User: The target is the Sel1 domain protein repeat-containing protein from Bartonella australis.

Target sequence: MYDYGQGAAQDYPEAVKWYQLAAQQGHALAQHNLGIIHRDGLGAAQNYEAAYMWSIVSLSQQQNFRTLRLRDHVASQLSQKQIARAQKATQLCINSDYKNC

Starting nanobody, numbered sequentially along the chain: EVQLQASGGGLVQAGGSLRLSCAASGRTFSINRMAWFRQAPGKEREFVTAINWIYGLTSYTDSVKGRFTISRDNAKNTVYLEMNSLKPEDTAVYYCATVLNGRQGRTRDLSAYDYWGQGTQVTVSS

Predicted structure:
């Protein structure tokens, strides 16, 4: 059930570090949460291309309705050039086994 | 519940090319990722390449990058490995492996794969 931002006055930058470590180990939920983090700028700068990339990385392991919605939402905010850039970043992330994302 | 049949190995001169295939059968509807691993005599089985079933996203070990290409045919439940510029160091038994949707973990780890083929021998002579 979620909840990335659970708890008052969250320590977002610290939470981001934990999600990054888990994502590098191939945890699809952590990869999804990094997508939310970048969509909403939670402890990291808002970045829809990064949110798109993380949503695809997560979906490549586990189909998930919330992650599909994340992907579709951020894609609707991106130009075709931006999507192409994010797709290239996605390939690099996967090719590095989640290390260079 | 998934069976994998690897084929296409053989003997080839250094600098040559081979194309391997791995056909999946059984309960293939939830295949998530297919990969090739290889094992040279006296060595541990090592990751070569993988491809995600839905998105076609690929990963390659450094020593084959630029020389090997993985591709898939979802309709035939088959992956292919085009091996170019082969070197004697590529001599190994090549195994295909797969994992079903919902499994998580690092793509390159042996433990991330549940189903394995018998392998096909690739021998590269100088």
């Amino acid at each position: 059930m979620y909840d990335y931002g659970q708890g008052a006055a969250q320590d977002y930058p610290e939470a981001v570090k934990w999600y990054q470590l888990a994502a590098q180990q191939g945890h699809a939920l952590a990869q999804h949460n990094l997508g939310i983090i970048h969509r909403d700028g939670l402890g990291a700068a808002q970045n829809y291309e990064a949110a798109y990339m993380w949503s695809i990385v997560s979906l490549s392991q586990q189909q998930n309705f919330r992650t599909l919605r994340l992907r579709d939402h951020v894609a609707s905010q991106l130009s075709q050039k931006q999507i192409a850039r994010a797709q290239k970043a996605t390939q690099l992330c996967i090719n590095s086994d989640y290390k260079n994302c | 519940e998934v069976q994998l049949q690897a084929s296409g190995g053989g003997l080839v001169q250094a600098g040559g090319s081979l194309r391997l295939s791995c056909a999946a059968s059984g309960r293939t509807f939830s295949i998530n990722r297919m990969a090739w691993f290889r094992q040279a005599p006296g060595k541990e089985r090592e990751f070569v390449t993988a491809i995600n079933w839905i998105y076609g996203l690929t990963s390659y070990t450094d020593s084959v990058k630029g020389r090997f290409t993985i591709s898939r045919d979802n309709a035939k439940n088959t992956v292919y490995l085009e091996m170019n510029s082969l070197k004697p160091e590529d001599t190994a038994v090549y195994y295909c492996a797969t994992v079903l949707n919902g499994r998580q973990g690092r793509t390159r780890d042996l433990s991330a794969y549940d189903y394995w083929g018998q392998g096909t021998q690739v021998t590269v002579s100088s």

Advisor: All structures and outcomes here come from computation, not from measured binding.

User: What do R33Y and G56F do to the nanobody?

Advisor: R33 in CDR1 grazes target Q61 and Y98, and G56 in CDR2 grazes target Q91. The pair is a large predicted loss, with no reliable pose. Added rings may crowd the interface, but neither change is isolated.

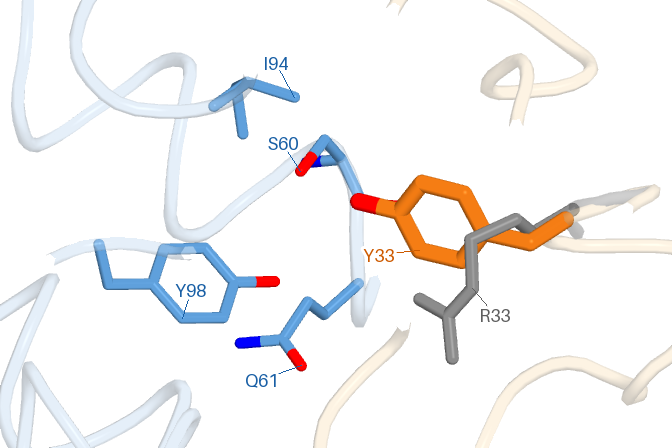
R33Y overlaid on the template's pose near target S60, Q61, I94 and Y98, with the old side chain gray, the new orange and target residues blue. Only one of the repeated predictions is pictured each time, with dashes for its possible hydrogen bonds; the text follows the consensus of the predictions, so the two can differ.

User: What about I54Y with G105F?

Advisor: I54 in CDR2 rests against target Q63, while G105 in CDR3 makes backbone hydrogen bonds to target G26 and Q61. The variant scores below the template, still the starting design. Both rings only brush the target, and those bonds disappear, although binder R33 gains one to Q61. Glycine probably allows a closer approach.

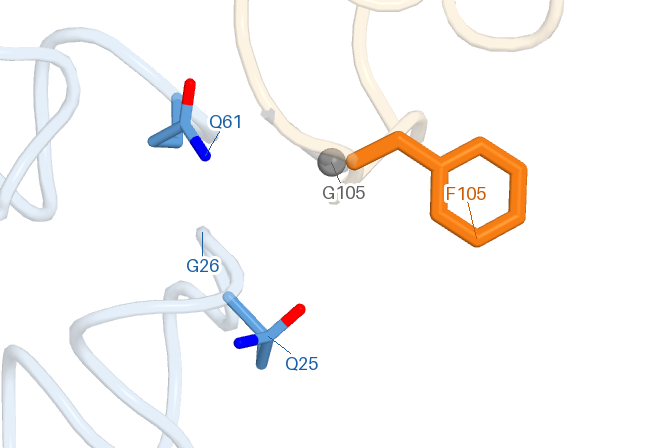
G105F beside target Q25, G26 and Q61.

User: And Q104V?

Advisor: Q104 lies against target A28, hydrogen-bonding to its backbone and to Q62. Valine is expected to hurt greatly. No dependable pose emerges, plausibly because its short, nonpolar side chain can make neither bond.

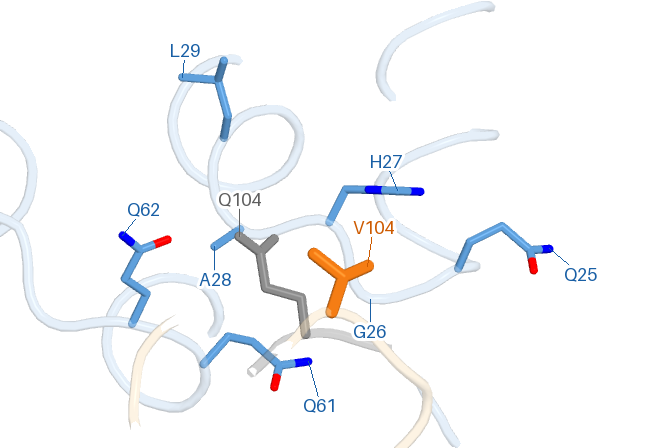
Q104V near target A28, Q61 and Q62.

User: How does I54Q with R106E fare?

Advisor: I54 contacts target Q63. R106 in CDR3 lies across target Q25 and D97, forming a salt bridge with D97 despite nearby K99. This is a far poorer predicted binder, with uncertain placement. Glutamate may repel D97, though I54Q could contribute.

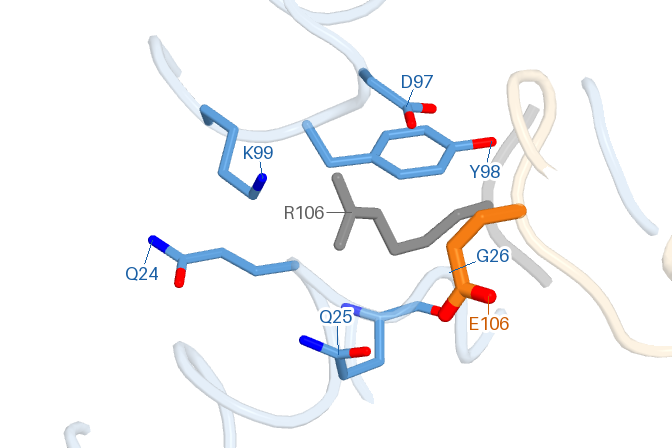
R106E overlaid on the template's pose near target Q25, D97 and K99.

User: What if R33Y comes with G102D?

Advisor: R33 skims target Q61 and Y98, and G102 skims Q61 and Q62. The result is a predicted loss. Y33 hydrogen-bonds to target S60, while D102 meets target Q62 and bonds to Q63's backbone. Binder R103 also gains a backbone bond to Q61. However, Q104 loses its packing on target A28 and G105 its bond to Q61, which may outweigh the additions.

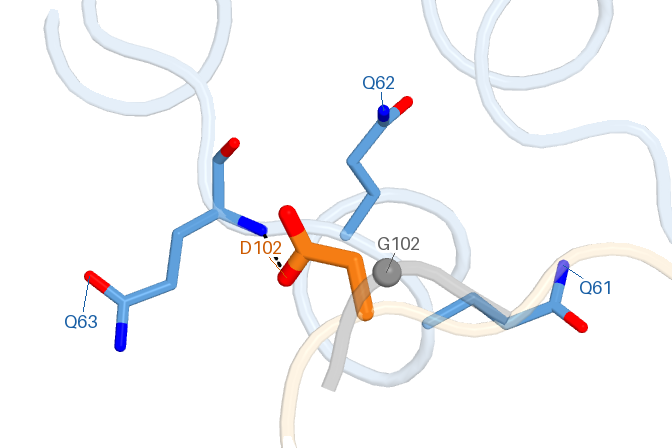
G102D beside target Q61, Q62 and Q63.

User: What about W53M and Y55L in CDR2?

Advisor: W53 has no lasting target contact, whereas Y55 sits against target I56, L59 and S60 and hydrogen-bonds to R71. The variant scores far below the template and lacks a trustworthy pose. Leucine may cover this helical patch poorly, or W53 may support the loop.

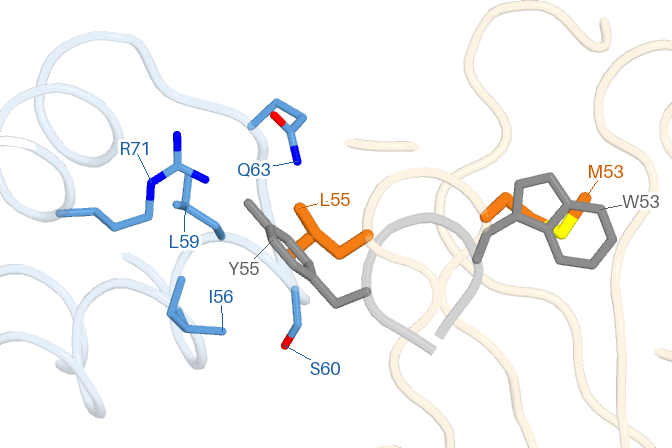
Y55L and W53M with target I56, L59, S60 and R71.

User: And Y55M alone?

Advisor: This removes the ring from that same patch while keeping W53. It is a large predicted loss. The pose is unresolved, suggesting that a flexible hydrophobic chain cannot replace tyrosine's flat ring and hydroxyl.

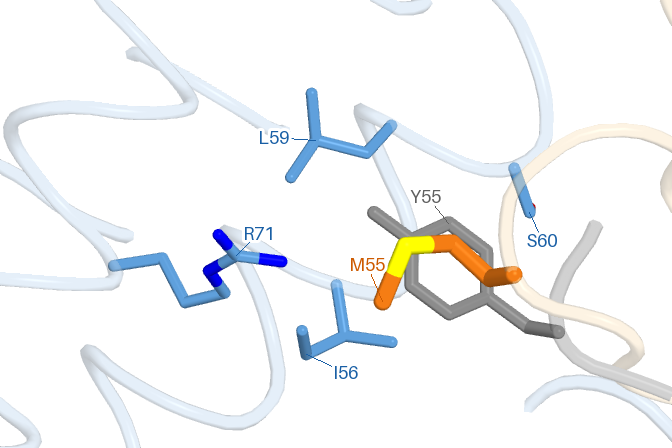
Y55M near target I56, L59, S60 and R71.

User: How do R103Y and R108G compare?

Advisor: In CDR3, R103 brushes target Q61, while R108 leans on target D97 and hydrogen-bonds to N95's backbone. Together the changes are expected to hurt badly, leaving no clear placement. Losing R108's side chain is a plausible cause, though not separated from R103Y.

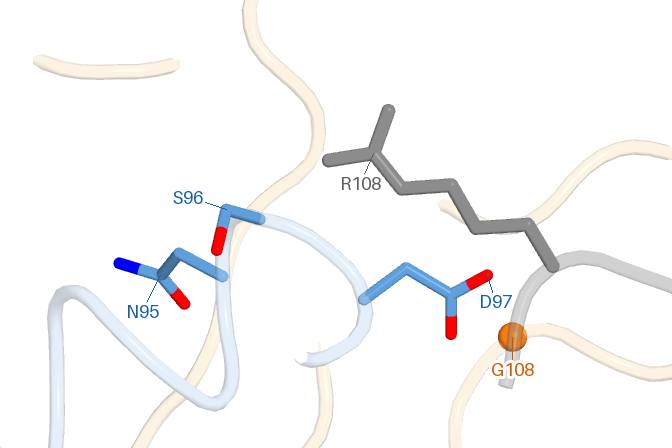
R108G beside target N95, S96 and D97.

User: What does L57K do?

Advisor: L57 in CDR2 nestles against target T90, Q91 and I94. Lysine makes a much poorer predicted binder. No reliable pose forms, perhaps because burying a charge beside I94 is costly.

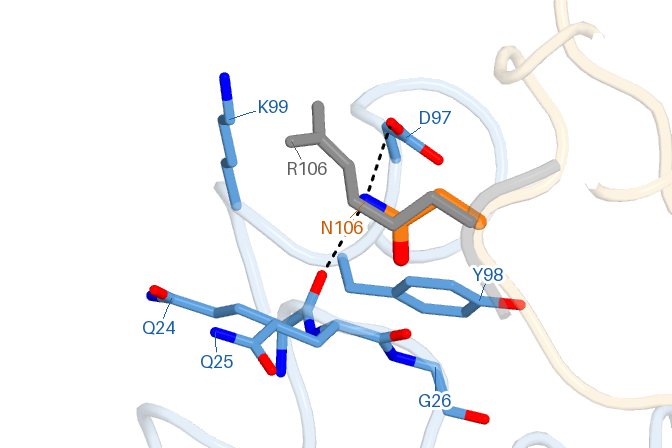
R106N near target Q25, D97, Y98 and K99.

User: Before settling that comparison, what about R106N?

Advisor: R106 spans target Q25 and D97 and pairs with D97's charge. Asparagine is a large predicted loss, without a dependable pose. It is probably too small to cover that surface.

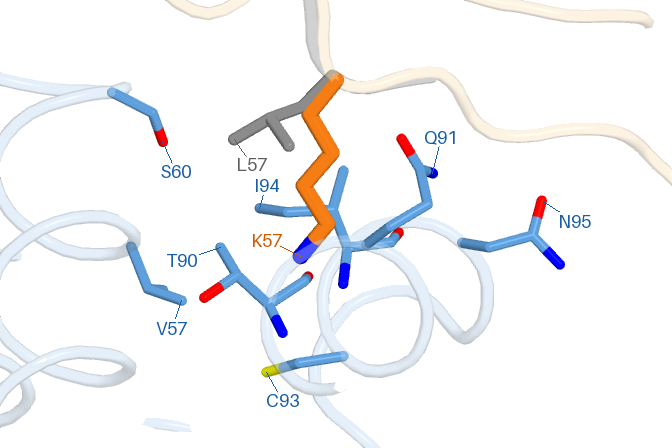
L57K overlaid on the template's pose near target T90, Q91 and I94.

User: And G105D?

Advisor: G105's backbone bonds to target G26 and Q61. Aspartate scores far below the template, with placement unresolved. A charged side chain probably fits poorly where the backbones approach so closely.

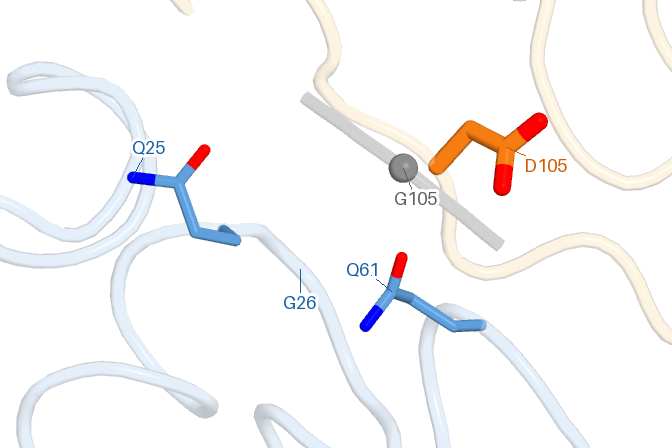
G105D overlaid on the template's pose near target Q25, G26 and Q61.

User: What about I54R with R106Y?

Advisor: I54 touches target Q63, and R106 touches target Q25 and D97. The pair is a predicted loss. Tyrosine cannot keep the salt bridge, but without a reliable pose the cause is unclear.

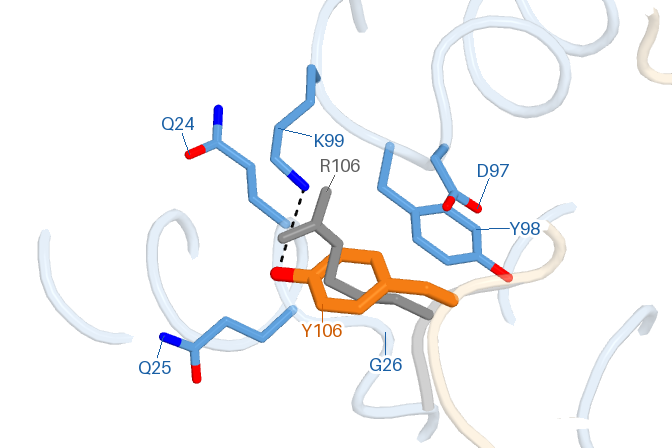
R106Y near target Q25, D97 and Y98.

User: How about L57T with R108K?

Advisor: L57 contacts target T90, Q91 and I94, and R108 engages target N95 and D97. This variant is a far poorer predicted binder, with no settled pose. Threonine offers less nonpolar surface and lysine fewer hydrogen-bonding options, so either could matter.

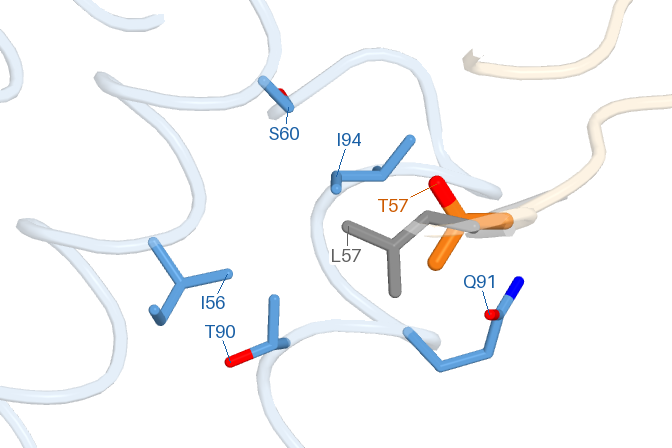
L57T beside target T90, Q91 and I94.

User: What does A112L do?

Advisor: A112 in CDR3 makes no persistent target contact. The change is a predicted gain and enters the template. Leucine makes no steady contact either, so the contacts do not explain the result.

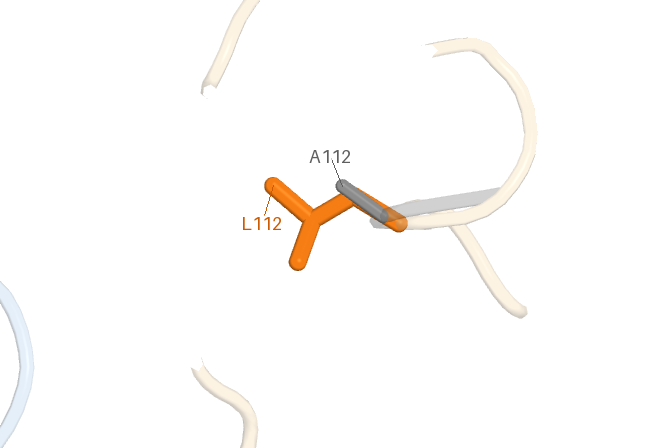
A112L, with no target residue close enough to draw.

User: What about Y55H and R103Q on that template?

Advisor: Y55 rests on target I56, L59 and S60, and R103 grazes target Q61. The pair scores far below the template and cannot be placed confidently. Histidine may be too small and polar for the patch, although R103Q is not excluded.

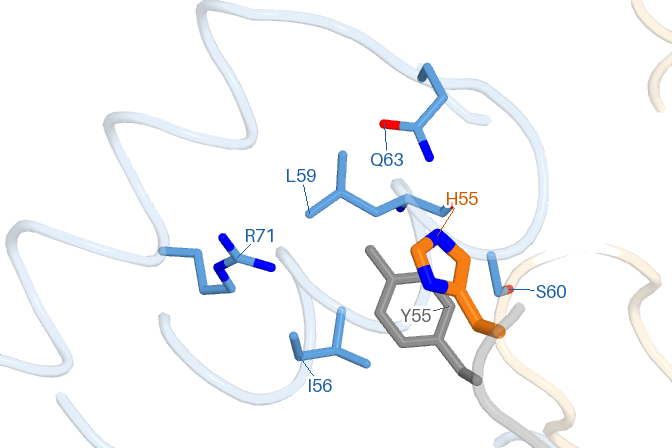
Y55H near target I56, L59 and S60.

User: And R103T with R106K?

Advisor: R103 lightly touches target Q61, and R106 has its Q25 contact and D97 salt bridge. These changes are expected to hurt. T103 still grazes Q61, while K106 keeps the packing but loses the bridge and remains near target K99. Binder S59 shifts from target N95 to I94. Lysine may retain the repulsion without its compensation.

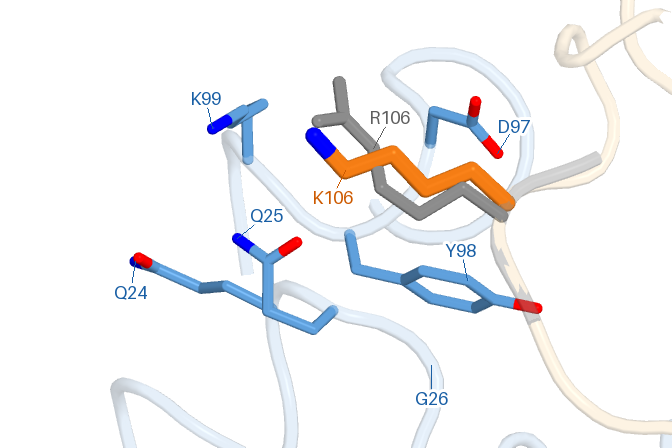
R106K near target Q25, D97 and K99.

User: What do I54R and R106Y do with A112L present?

Advisor: Here I54 only skims target Q63, while R106 still contacts Q25 and bridges to D97. The variant is a better predicted binder and becomes the template. R54 packs against Q63, and Y106 lies across target Q25, D97 and Y98, hydrogen-bonding to Q24's backbone. Binder Y55 trades target I56 for a bond to Q63, G105 bonds to target Y98, and S59 shifts from target N95 to I94.

Broader packing and relief of repulsion from K99 may replace the salt bridge, though neither change is isolated. The same pair was a predicted loss without A112L, so background appears to matter.

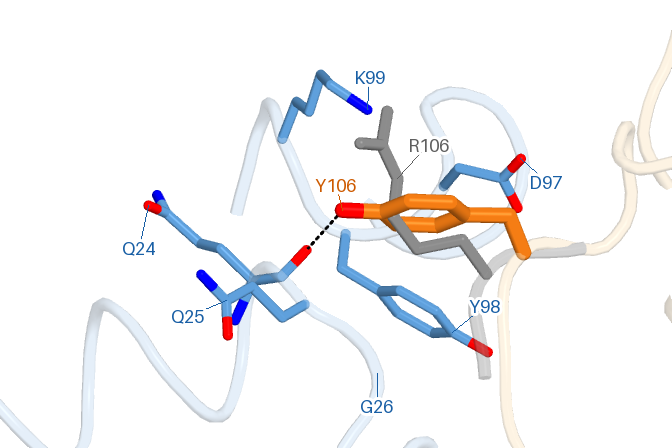
R106Y with target Q24, Q25, D97 and Y98.

User: What about V99A with N101D?

Advisor: Neither CDR3 residue steadily touches the target. The variant scores above the template, and both changes are kept. D101 hydrogen-bonds to target Q63's backbone, while A99 stays out of contact. Binder N32 and G102 gain contacts with target Q61, and T107 gains a bond to D97, although Y106 loses its bond to Q24. The loop may seat better through either change.

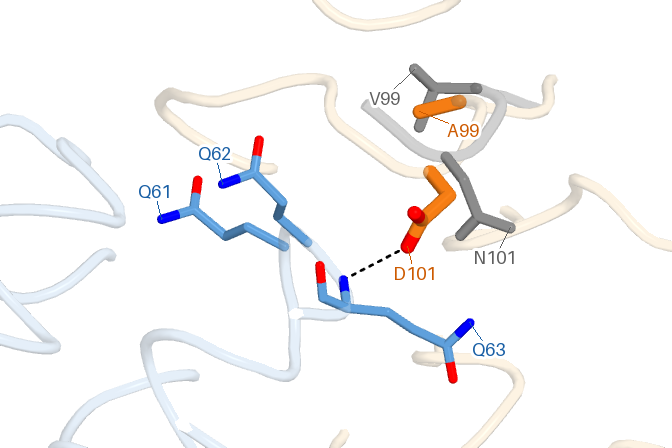
N101D and V99A with target Q61, Q62 and Q63.

User: Which design is best overall, and what does this target want?

Advisor: The best carries I54R, V99A, N101D, R106Y and A112L. It is a far better predicted binder than the start, with a confidently modelled interface.

Final sequence: EVQLQASGGGLVQAGGSLRLSCAASGRTFSINRMAWFRQAPGKEREFVTAINWRYGLTSYTDSVKGRFTISRDNAKNTVYLEMNSLKPEDTAVYYCATALDGRQGYTRDLSLYDYWGQGTQVTVSS

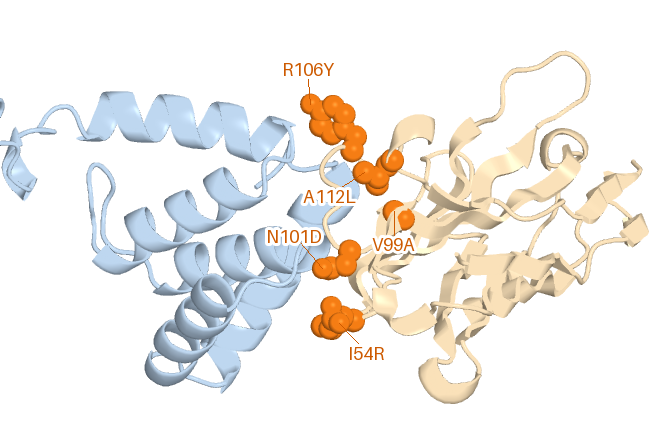
The final complex, with the target pale blue, the binder pale orange and changed side chains as orange spheres.

The predictions favor tyrosine at binder position 55 against target L59 and S60, and leucine at 57 against T90, Q91 and I94. Binder N32 and N52 hydrogen-bond to target S60's backbone. In CDR3, they favor glutamine at 104 to reach target A28 and Q62, glycine at 105 for close approach, and T107 and R108 to engage target D97. Position 106 suits a large side chain: arginine or, alongside R54 and L112, tyrosine. Polar R54 and D101 bond to target Q63.

The predictions argue against removing the ring at binder position 55, adding charge at 57 or 105, and shortening 104 or 106. Extra hydrogen bonds are not expected to help if they displace the contacts of Q104 and G105.